# Redesigning a nanobody against a bacterial ferredoxin

The target is a bacterial ferredoxin: MPHQQYQTSIDAAIHCAYECEHCADQCLGSMPECARLCRDCAQICWAIASFMSRGSRFIPNVVRACIDICEACAAECEQHDSPHCQNCAKACRQAVEEYRKIADIAAARA

The starting nanobody, numbered sequentially and not by an antibody scheme: QVQLQESGGGLVQPGGSLRLSCAASGSVGSLNAMGWYRQAPGKQRELVAAILEFWIKSYADSVKGRFTISRDNAKNTVYLQMNSLKPEDTAVYYCTAVSLSGRRFYWGQGTQVTVSS

Modelled complex:
């Protein structure tokens, strides 16, 4: 039930995590900075999807880290022509849009 | 090492239904997420549905309300129930899985779904 209010953000987080997992796997050995950032991004996006599904009180704390990490990952991936990098960057940018909405709500309630 | 085996694809008329299955074998205890990508001719792969931690479900906007993902924990099998199929659902559907340890991404071989009159 609490996860319904977050479902759009959960969708974006899972999509971003999936694309980042694929991108990290493809970048390993050839683009090590991209692989490292994609792993970081995937891990935090899996975590925030789980937090949002439970309606955790700590969503605002985690989502701020998610924004920073996903923006760094997107910026790195956008520098590469590979389809997996471009798809990952797009998913990261879309996830940040959702995370910012959550962060804005948390700031207004504080 | 994880191996993914898809089944259930085929030819169906618009408005029809299909159920895809994907059985995981091997070192399956570490799988965190399972899901389905699809790729239509000339298009990029897109994530259609995913299930995280056996219960957190996610869908692409294009399939919400028509497709349902589910997972049988005992069989390590994920299902995609596809209802109200449209010609634009025609694609190769790939089962995917992500392991918790090692952060490995696994692909199945794909199963063809064709929706046409």
């Amino acid at each position: 039930m609490p996860h319904q209010q977050y479902q759009t953000s959960i969708d974006a987080a899972i999509h971003c995590a999936y694309e980042c997992e694929h991108c990290a796997d493809q970048c390993l050995g050839s683009m090590p900075e991209c692989a490292r950032l994609c792993r970081d991004c995937a891990q935090i996006c899996w975590a925030i999807a789980s937090f949002m599904s439970r309606g955790s009180r700590f969503i605002p704390n985690v989502v701020r880290a998610c924004i920073d990490i996903c923006e760094a990952c997107a910026a790195e991936c956008e520098q590469h022509d590979s389809p997996h990098c471009q798809n990952c960057a797009k998913a990261c940018r879309q996830a940040v849009e959702e995370y910012r909405k959550i962060a804005d709500i948390a700031a207004a309630r504080a | 090492q994880v191996q993914l085996q898809e089944s259930g694809g085929g030819l169906v008329q618009p408005g029809g239904s299909l159920r895809l299955s994907c059985a995981a074998s091997g070192s399956v205890g570490s799988l965190n997420a399972m899901g389905w990508y699809r790729q239509a001719p000339g298009k990029q792969r897109e994530l259609v549905a995913a299930i995280l931690e056996f219960w957190i479900k996610s869908y692409a906007d294009s399939v919400k309300g028509r497709f349902t993902i589910s997972r049988d924990n005992a069989k390590n099998t994920v299902y995609l129930q596809m209802n109200s199929l449209k010609p634009e659902d025609t694609a190769v559907y790939y089962c995917t899985a992500v392991s918790l340890s090692g952060r490995r991404f696994y692909w199945g071989q794909g199963t063809q779904v064709t929706v046409s009159s």

All structures and binding outcomes here are computed estimates, and none has been measured.

Round 1. Binding with the nanobody's Ile56 changed to Leu is predicted to improve. In this CDR2 position, isoleucine rests against target Ser53 alone, while leucine also reaches target Ile10, Ile14 and Ala49. The two side chains are the same size, but leucine branches farther from the backbone, which probably suits this largely nonpolar patch. Binder Leu100 also picks up target Trp46. This design becomes the reference, on which further changes are made.

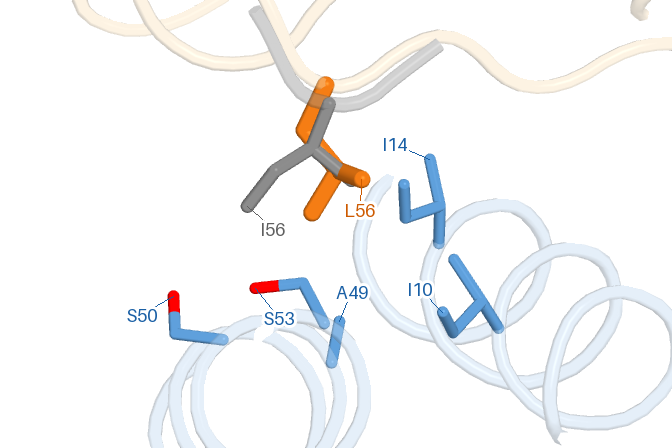
Ile56 to Leu, with the old side chain in gray, the new one in orange, and target Ile10, Ile14, Ala49 and Ser53 in blue. The close-ups each come from a single predicted structure, whose polar contacts are dashed; some don't hold up in repeat predictions, and the text doesn't count them.

Round 2. Following Leu56 to Val, the target is expected to be bound far more weakly than by the reference. Valine loses target Ala49 and only grazes Ile10, Ile14 and Ser53. It branches next to the backbone like isoleucine and is shorter still, so reach seems to matter here. Leu56 stays.

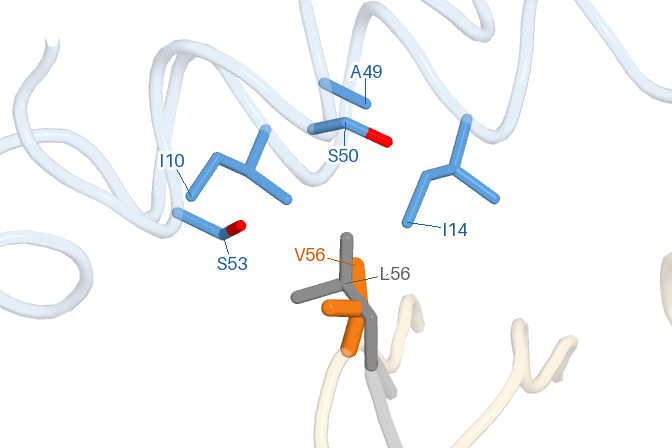
Leu56 to Val beside target Ile10, Ile14, Ala49 and Ser53.

Round 3. The substitutions Ser58 to Leu and Thr96 to Leu sharply reduce predicted affinity. In the reference, Ser58 in CDR2 hydrogen-bonds to target Asp11, and Thr96 in CDR3 to target Tyr18. Leucine adds bulk and removes a hydroxyl at each site, a plausible cost, but the variant cannot be placed reliably on the target. Neither change is kept.

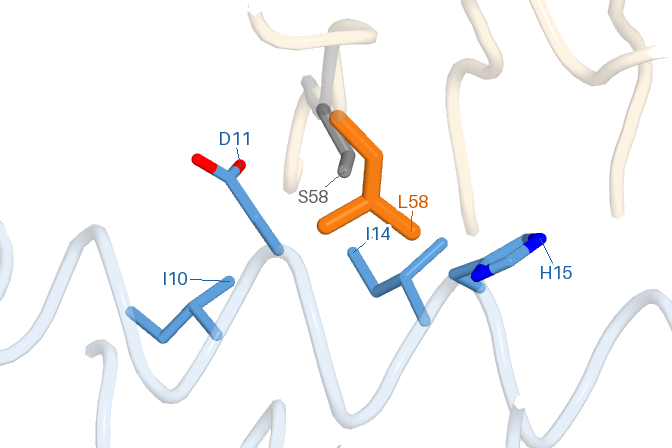
Ser58 to Leu, laid onto the reference pose, near target Asp11, Ile14 and His15.

Round 4. Binding with Gly35 to Arg, Tyr59 to His, Arg104 to Leu and Phe105 to Ile is predicted to worsen greatly. In the reference, the backbone of Gly35 in CDR1 bonds to target Tyr18, and Phe105 in CDR3 covers target Tyr18, Glu21, His22 and Asp25. The other two contribute little contact. Crowding at 35 or losing the ring at 105 could be responsible, though there is no dependable model of the new complex.

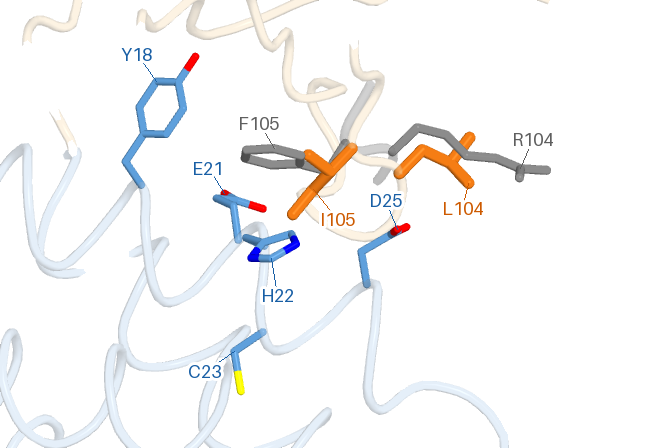
Phe105 to Ile and Arg104 to Leu, overlaid on the reference pose, with target Tyr18, Glu21, His22 and Asp25.

Round 5. Following Val98 to Ile and Arg103 to Lys, the target is expected to be bound better than by the reference. Isoleucine keeps valine's contacts with target Tyr18 and Glu21 and extends to Trp46. Lysine still lies against target Arg39, without arginine's backbone hydrogen bond or its close approach of positive charges. Binder Ser58 also gains a bond to the backbone of target Asp11. Fuller packing or less repulsion could explain the gain, and both CDR3 changes carry forward.

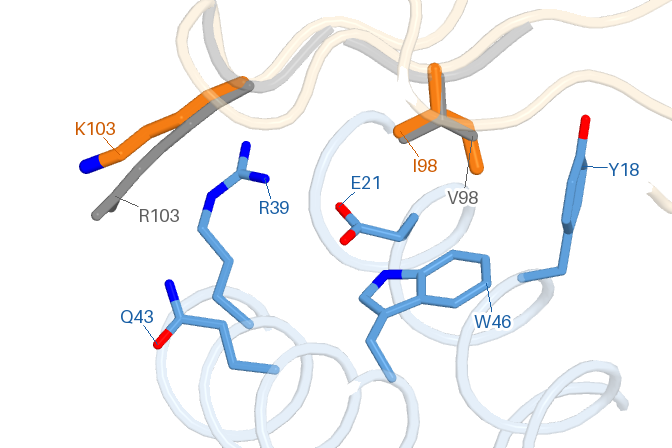
Val98 to Ile and Arg103 to Lys among target Tyr18, Glu21, Arg39 and Trp46.

Round 6. Together, Leu52 to Tyr, Thr96 to Asp, Leu100 to Ala and Phe105 to Leu greatly reduce computed affinity. Tyr52 still meets target Trp46, and Asp96 keeps the bonds to target Tyr18 while adding one to His22. However, Ala100 lets go of target Trp46, Leu105 holds none of phenylalanine's broad footprint, and binder Ile98 and Lys103 lose contacts too. The extra hydrogen bond apparently cannot repay so much lost packing.

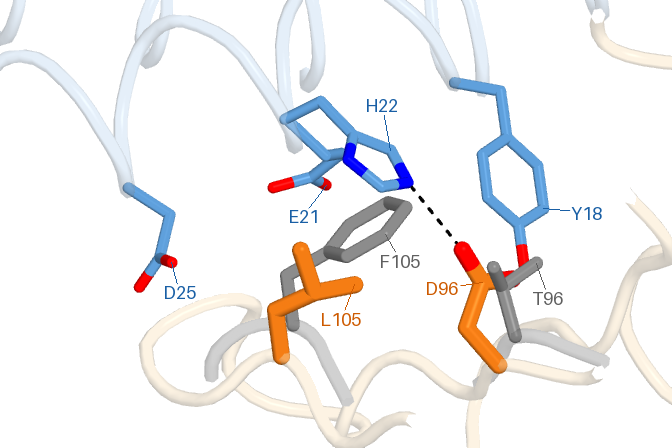
Thr96 to Asp and Phe105 to Leu facing target Tyr18, Glu21, His22 and Asp25.

Round 7. Binding with Ile98 to Asn and Lys103 to Arg is modelled as much worse. Asparagine hydrogen-bonds to target Glu21 but gives up Tyr18 and Trp46, and binder Leu100 also leaves that tryptophan. Arginine forms a salt bridge with target Glu21 while bringing its charge near Arg39. Again, new polar bonds seem a poor trade for covering the target's aromatic rings.

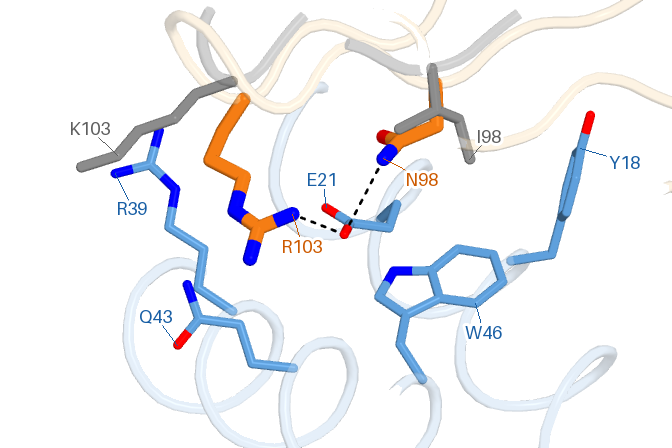
Ile98 to Asn and Lys103 to Arg with target Tyr18, Glu21, Arg39 and Trp46.

Round 8. Following Leu31 to Ile, Glu53 to Ser, Phe54 to Leu and Lys103 to Arg, predicted binding is better than the reference's. The first three positions make no lasting target contact before or after, and arginine stays against target Arg39 despite their like charges. Elsewhere, binder Ala33, Leu47 and Trp55 gain target Tyr18, Glu19 and His3, respectively, while binder Trp55, Leu56 and Thr96 lose packing with target Ser53, Ile10 and Tyr18. These shifts do not clearly explain the improvement. All four changes enter the reference.

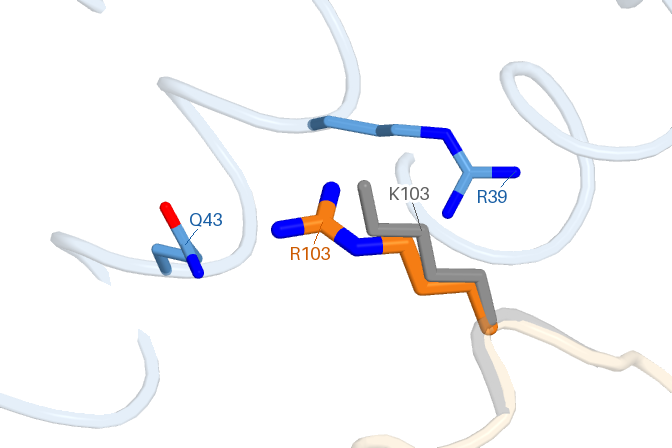
Lys103 to Arg next to target Arg39 and Gln43.

Round 9. The Ile98 to Glu substitution severely reduces predicted affinity. Isoleucine sits against target Tyr18 and Glu21, so glutamate would replace a nonpolar contact with a negative charge beside another one. That is a likely cause, although the variant yields no trustworthy binding arrangement to inspect.

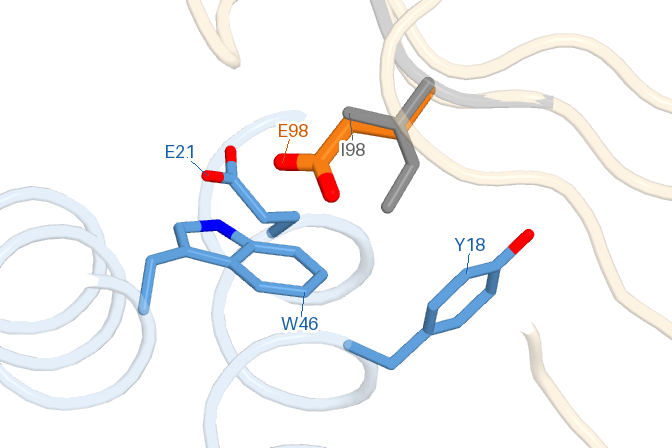
Ile98 to Glu, superimposed on the reference pose, with target Tyr18, Glu21 and Trp46.

Round 10. Binding with Trp55 to Gly and Ser58 to Ala is predicted to worsen markedly. Glycine loses the contact with target His3. Alanine still touches target Asp11 and Ile14, but drops His15 and both hydrogen bonds to Asp11. Binder Leu52 and Leu56 gain some packing, while Ala33 and Leu47 lose some. Either the missing ring or the missing hydroxyl could account for the decline.

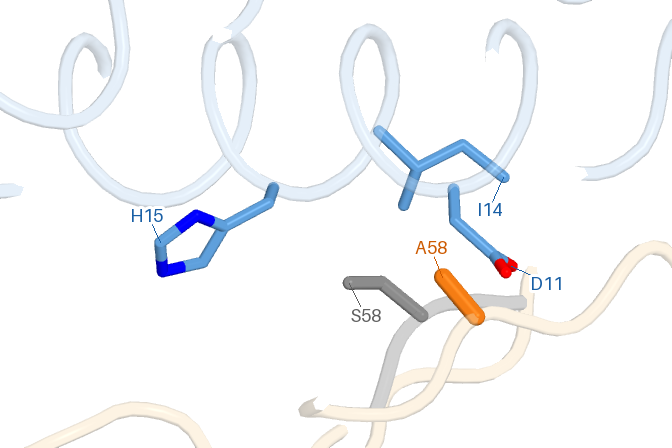
Ser58 to Ala beside target Asp11, Ile14 and His15.

Round 11. Following Leu52 to Trp, the target is expected to be held much less well than by the reference. This CDR2 leucine leans on target Trp46, and with tryptophan in its place no convincing complex emerges. The change is made alone, so the cost belongs to this position, where a rigid double ring probably does not fit.

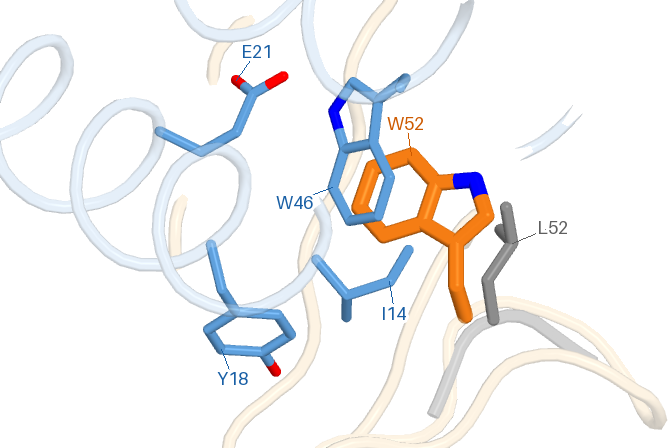
Leu52 to Trp, laid onto the reference pose, among target Ile14, Tyr18, Glu21 and Trp46.

Round 12. The combination of Gly35 to Ala, Leu52 to Ala, Ser58 to Val and Arg103 to Asn greatly lowers modelled affinity. Ala35 keeps its backbone bond to target Tyr18 and adds packing, and Asn103 still meets target Arg39. But Ala52 only brushes target Trp46, and neither Val58 nor neighbouring binder Tyr59 now bonds to target Asp11. Those losses are the likeliest explanation.

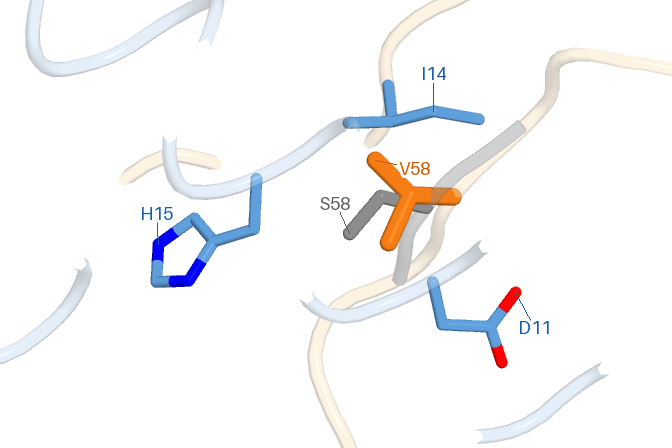
Ser58 to Val near target Asp11, Ile14 and His15.

Round 13. Binding with Ser58 to Gly and Thr96 to Ile is computed to fall steeply. As in round 3, both hydroxyls disappear from positions that bond to target Asp11 and Tyr18, and the nanobody's placement becomes uncertain. Position 58 shrinks this time, which suggests that bulk there is not the only problem.

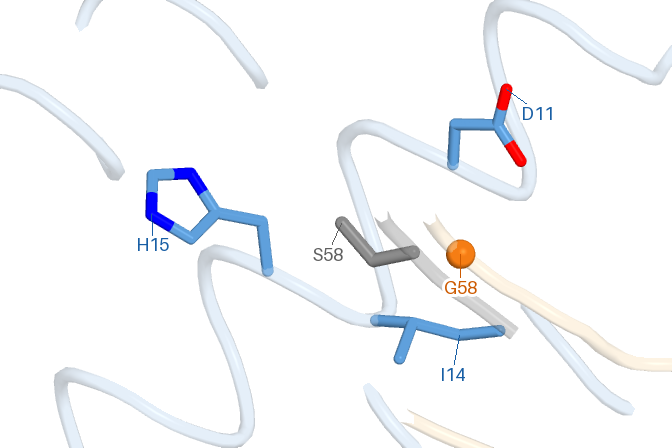
Ser58 to Gly with target Asp11, Ile14 and His15.

Round 14. Following Leu52 to Asn, Tyr59 to Arg, Thr96 to Asn and Leu100 to Ala, predicted binding is far weaker than the reference's. Arg59 and Asn96 preserve the hydrogen bonds to target Asp11 and Tyr18, but Asn52 and Ala100 largely abandon target Trp46. In the framework, Tyr37 loses its hydrogen bond to target Glu19, and Lys64 its salt bridge to target Asp11. The damage thus appears to spread beyond the changed positions.

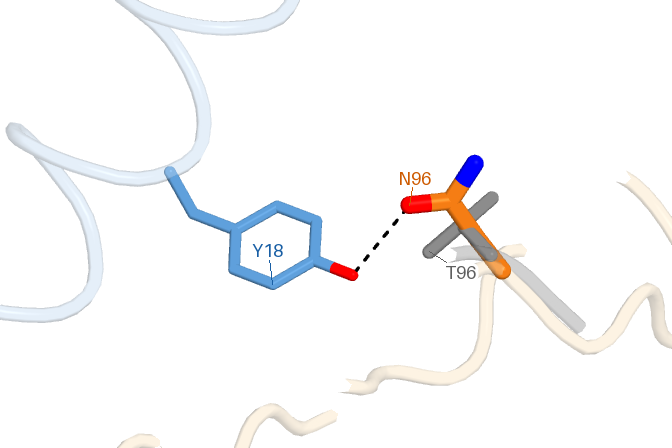
Thr96 to Asn beside target Tyr18.

Round 15. The substitutions Trp55 to Tyr and Arg103 to Tyr are roughly neutral for predicted affinity. Tyr55 keeps the contact with target His3, and Tyr103 lies against target Arg39 without a competing positive charge. Both sites seem to accept another large side chain, and removing the charge brings no net gain in this pairing. The reference is unchanged.

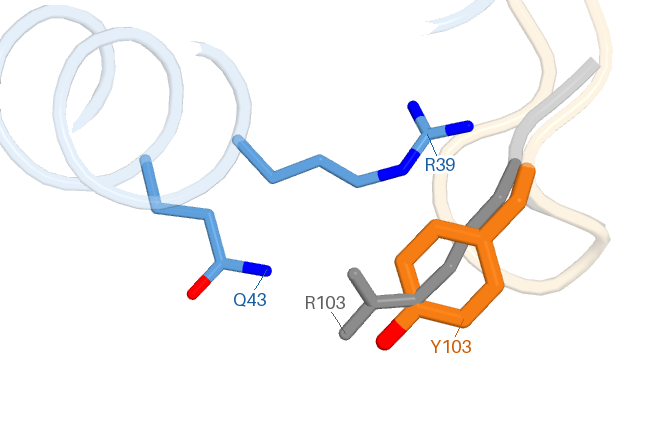
Arg103 to Tyr next to target Arg39 and Gln43.

Round 16. Binding with Leu100 to Lys is predicted to hold. Lysine gives up the contact with target Trp46. Nearby, binder Gly102 gains a backbone hydrogen bond to target Arg39 as binder Arg103 stops resting on it. Leu100 therefore looks dispensable, or its loss is offset by this adjustment in the loop. With no clear gain, leucine stays.

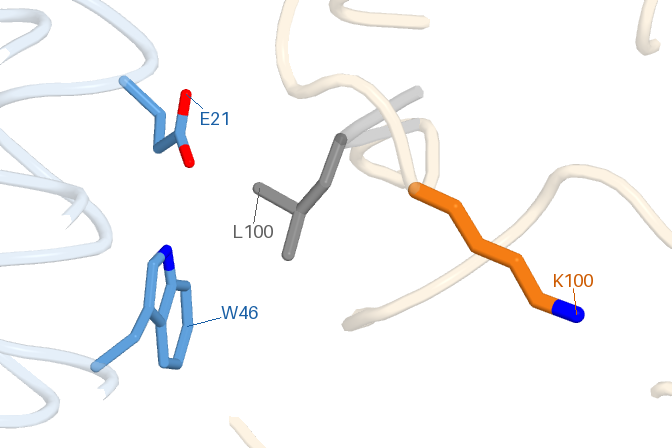
Leu100 to Lys with target Glu21 and Trp46.

Round 17. Following Gly35 to His, Leu52 to Ile, Ala97 to Glu and Phe105 to Met, the target is expected to be bound far worse than by the reference. Gly35, Phe105 and, faintly, Ala97 all meet target Tyr18 beforehand, while Leu52 meets target Trp46. Added bulk and charge around the tyrosine may be disruptive, but the new contacts cannot be modelled with confidence.

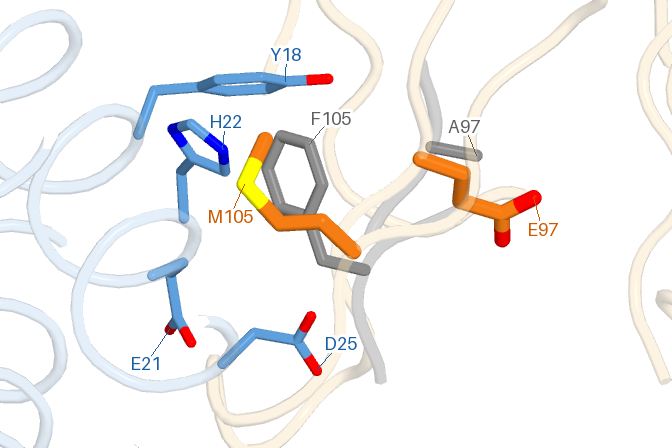
Phe105 to Met and Ala97 to Glu, overlaid on the reference pose, near target Tyr18, Glu21, His22 and Asp25.

Round 18. Changing Gly35 to Phe, Leu52 to Phe, Ile98 to Ala and Arg103 to His strongly reduces predicted affinity. Rings arrive where smaller residues meet target Tyr18 and Trp46, alanine removes most of the side chain against target Tyr18 and Glu21, and histidine shortens the one beside target Arg39. Crowding and a gap may both result, though no reliable complex is available to tell.

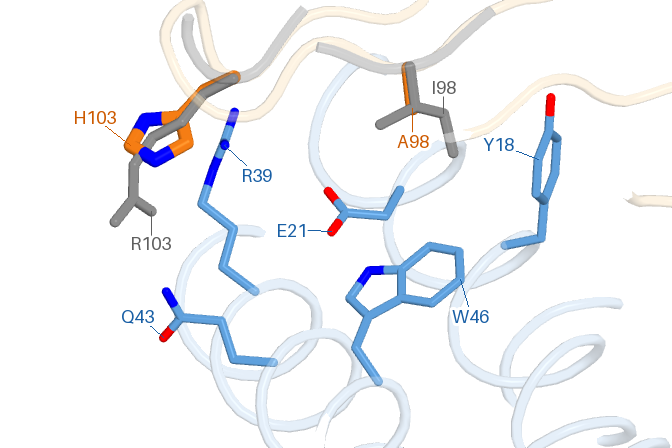
Ile98 to Ala and Arg103 to His, set onto the reference pose, with target Tyr18, Glu21, Arg39 and Trp46.

Round 19. Binding with Lys57 to Leu and Ser58 to Val is predicted to worsen greatly. Position 57 only skims the target either way. Valine preserves serine's packing against target Asp11, Ile14 and His15, but the bonds from binder positions 58 and 59 to that aspartate vanish, as in round 12. Binder Ala33 and Leu47 also lose contacts. The pattern again suggests that serine's hydroxyl matters.

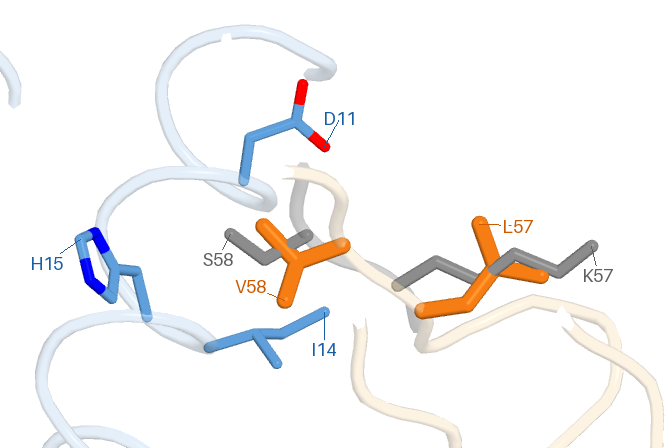
Lys57 to Leu and Ser58 to Val beside target Asp11, Ile14 and His15.

The best design is the one from round 8, predicted to bind far better than the start and with a confidently modelled interface. It carries Leu31 to Ile, Glu53 to Ser, Phe54 to Leu, Ile56 to Leu and Val98 to Ile, with position 103 back at its original arginine.

Its sequence is: QVQLQESGGGLVQPGGSLRLSCAASGSVGSINAMGWYRQAPGKQRELVAAILSLWLKSYADSVKGRFTISRDNAKNTVYLQMNSLKPEDTAVYYCTAISLSGRRFYWGQGTQVTVSS

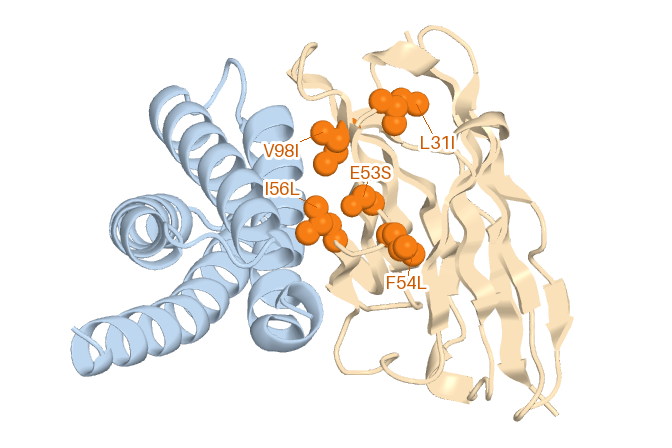
The final complex, with the target in pale blue, the nanobody in pale orange, and side chains that differ from the start as orange spheres.

Against this helical surface, the predictions favor closely fitted nonpolar side chains. Binder position 56 does best with leucine, reaching target Ile14 and Ala49. Binder Ile98 and Phe105 cover target Tyr18 and Glu21, with the phenylalanine extending to His22 and Asp25, and binder Leu52 supplies a medium-sized partner for target Trp46.

They also favor small hydrogen-bonding residues: Gly35 and Thr96 at target Tyr18, and Ser58 at target Asp11, supported by binder Tyr59 and Lys64. None of these is changed alone, so their individual importance is inferred. The nanobody's framework residues Tyr37, Leu47 and Trp107 complete the contact along the target from His15 to His22.

Binder positions 55, 100 and 103 appear more forgiving, at least toward other large side chains. The clearest things to avoid are a shorter side chain at 56, a negative charge at 98 and tryptophan at 52. More tentatively, the predictions also argue against bulk at 35, removing the hydroxyl at 58, and giving up packing around the target's aromatic rings in exchange for extra polar bonds.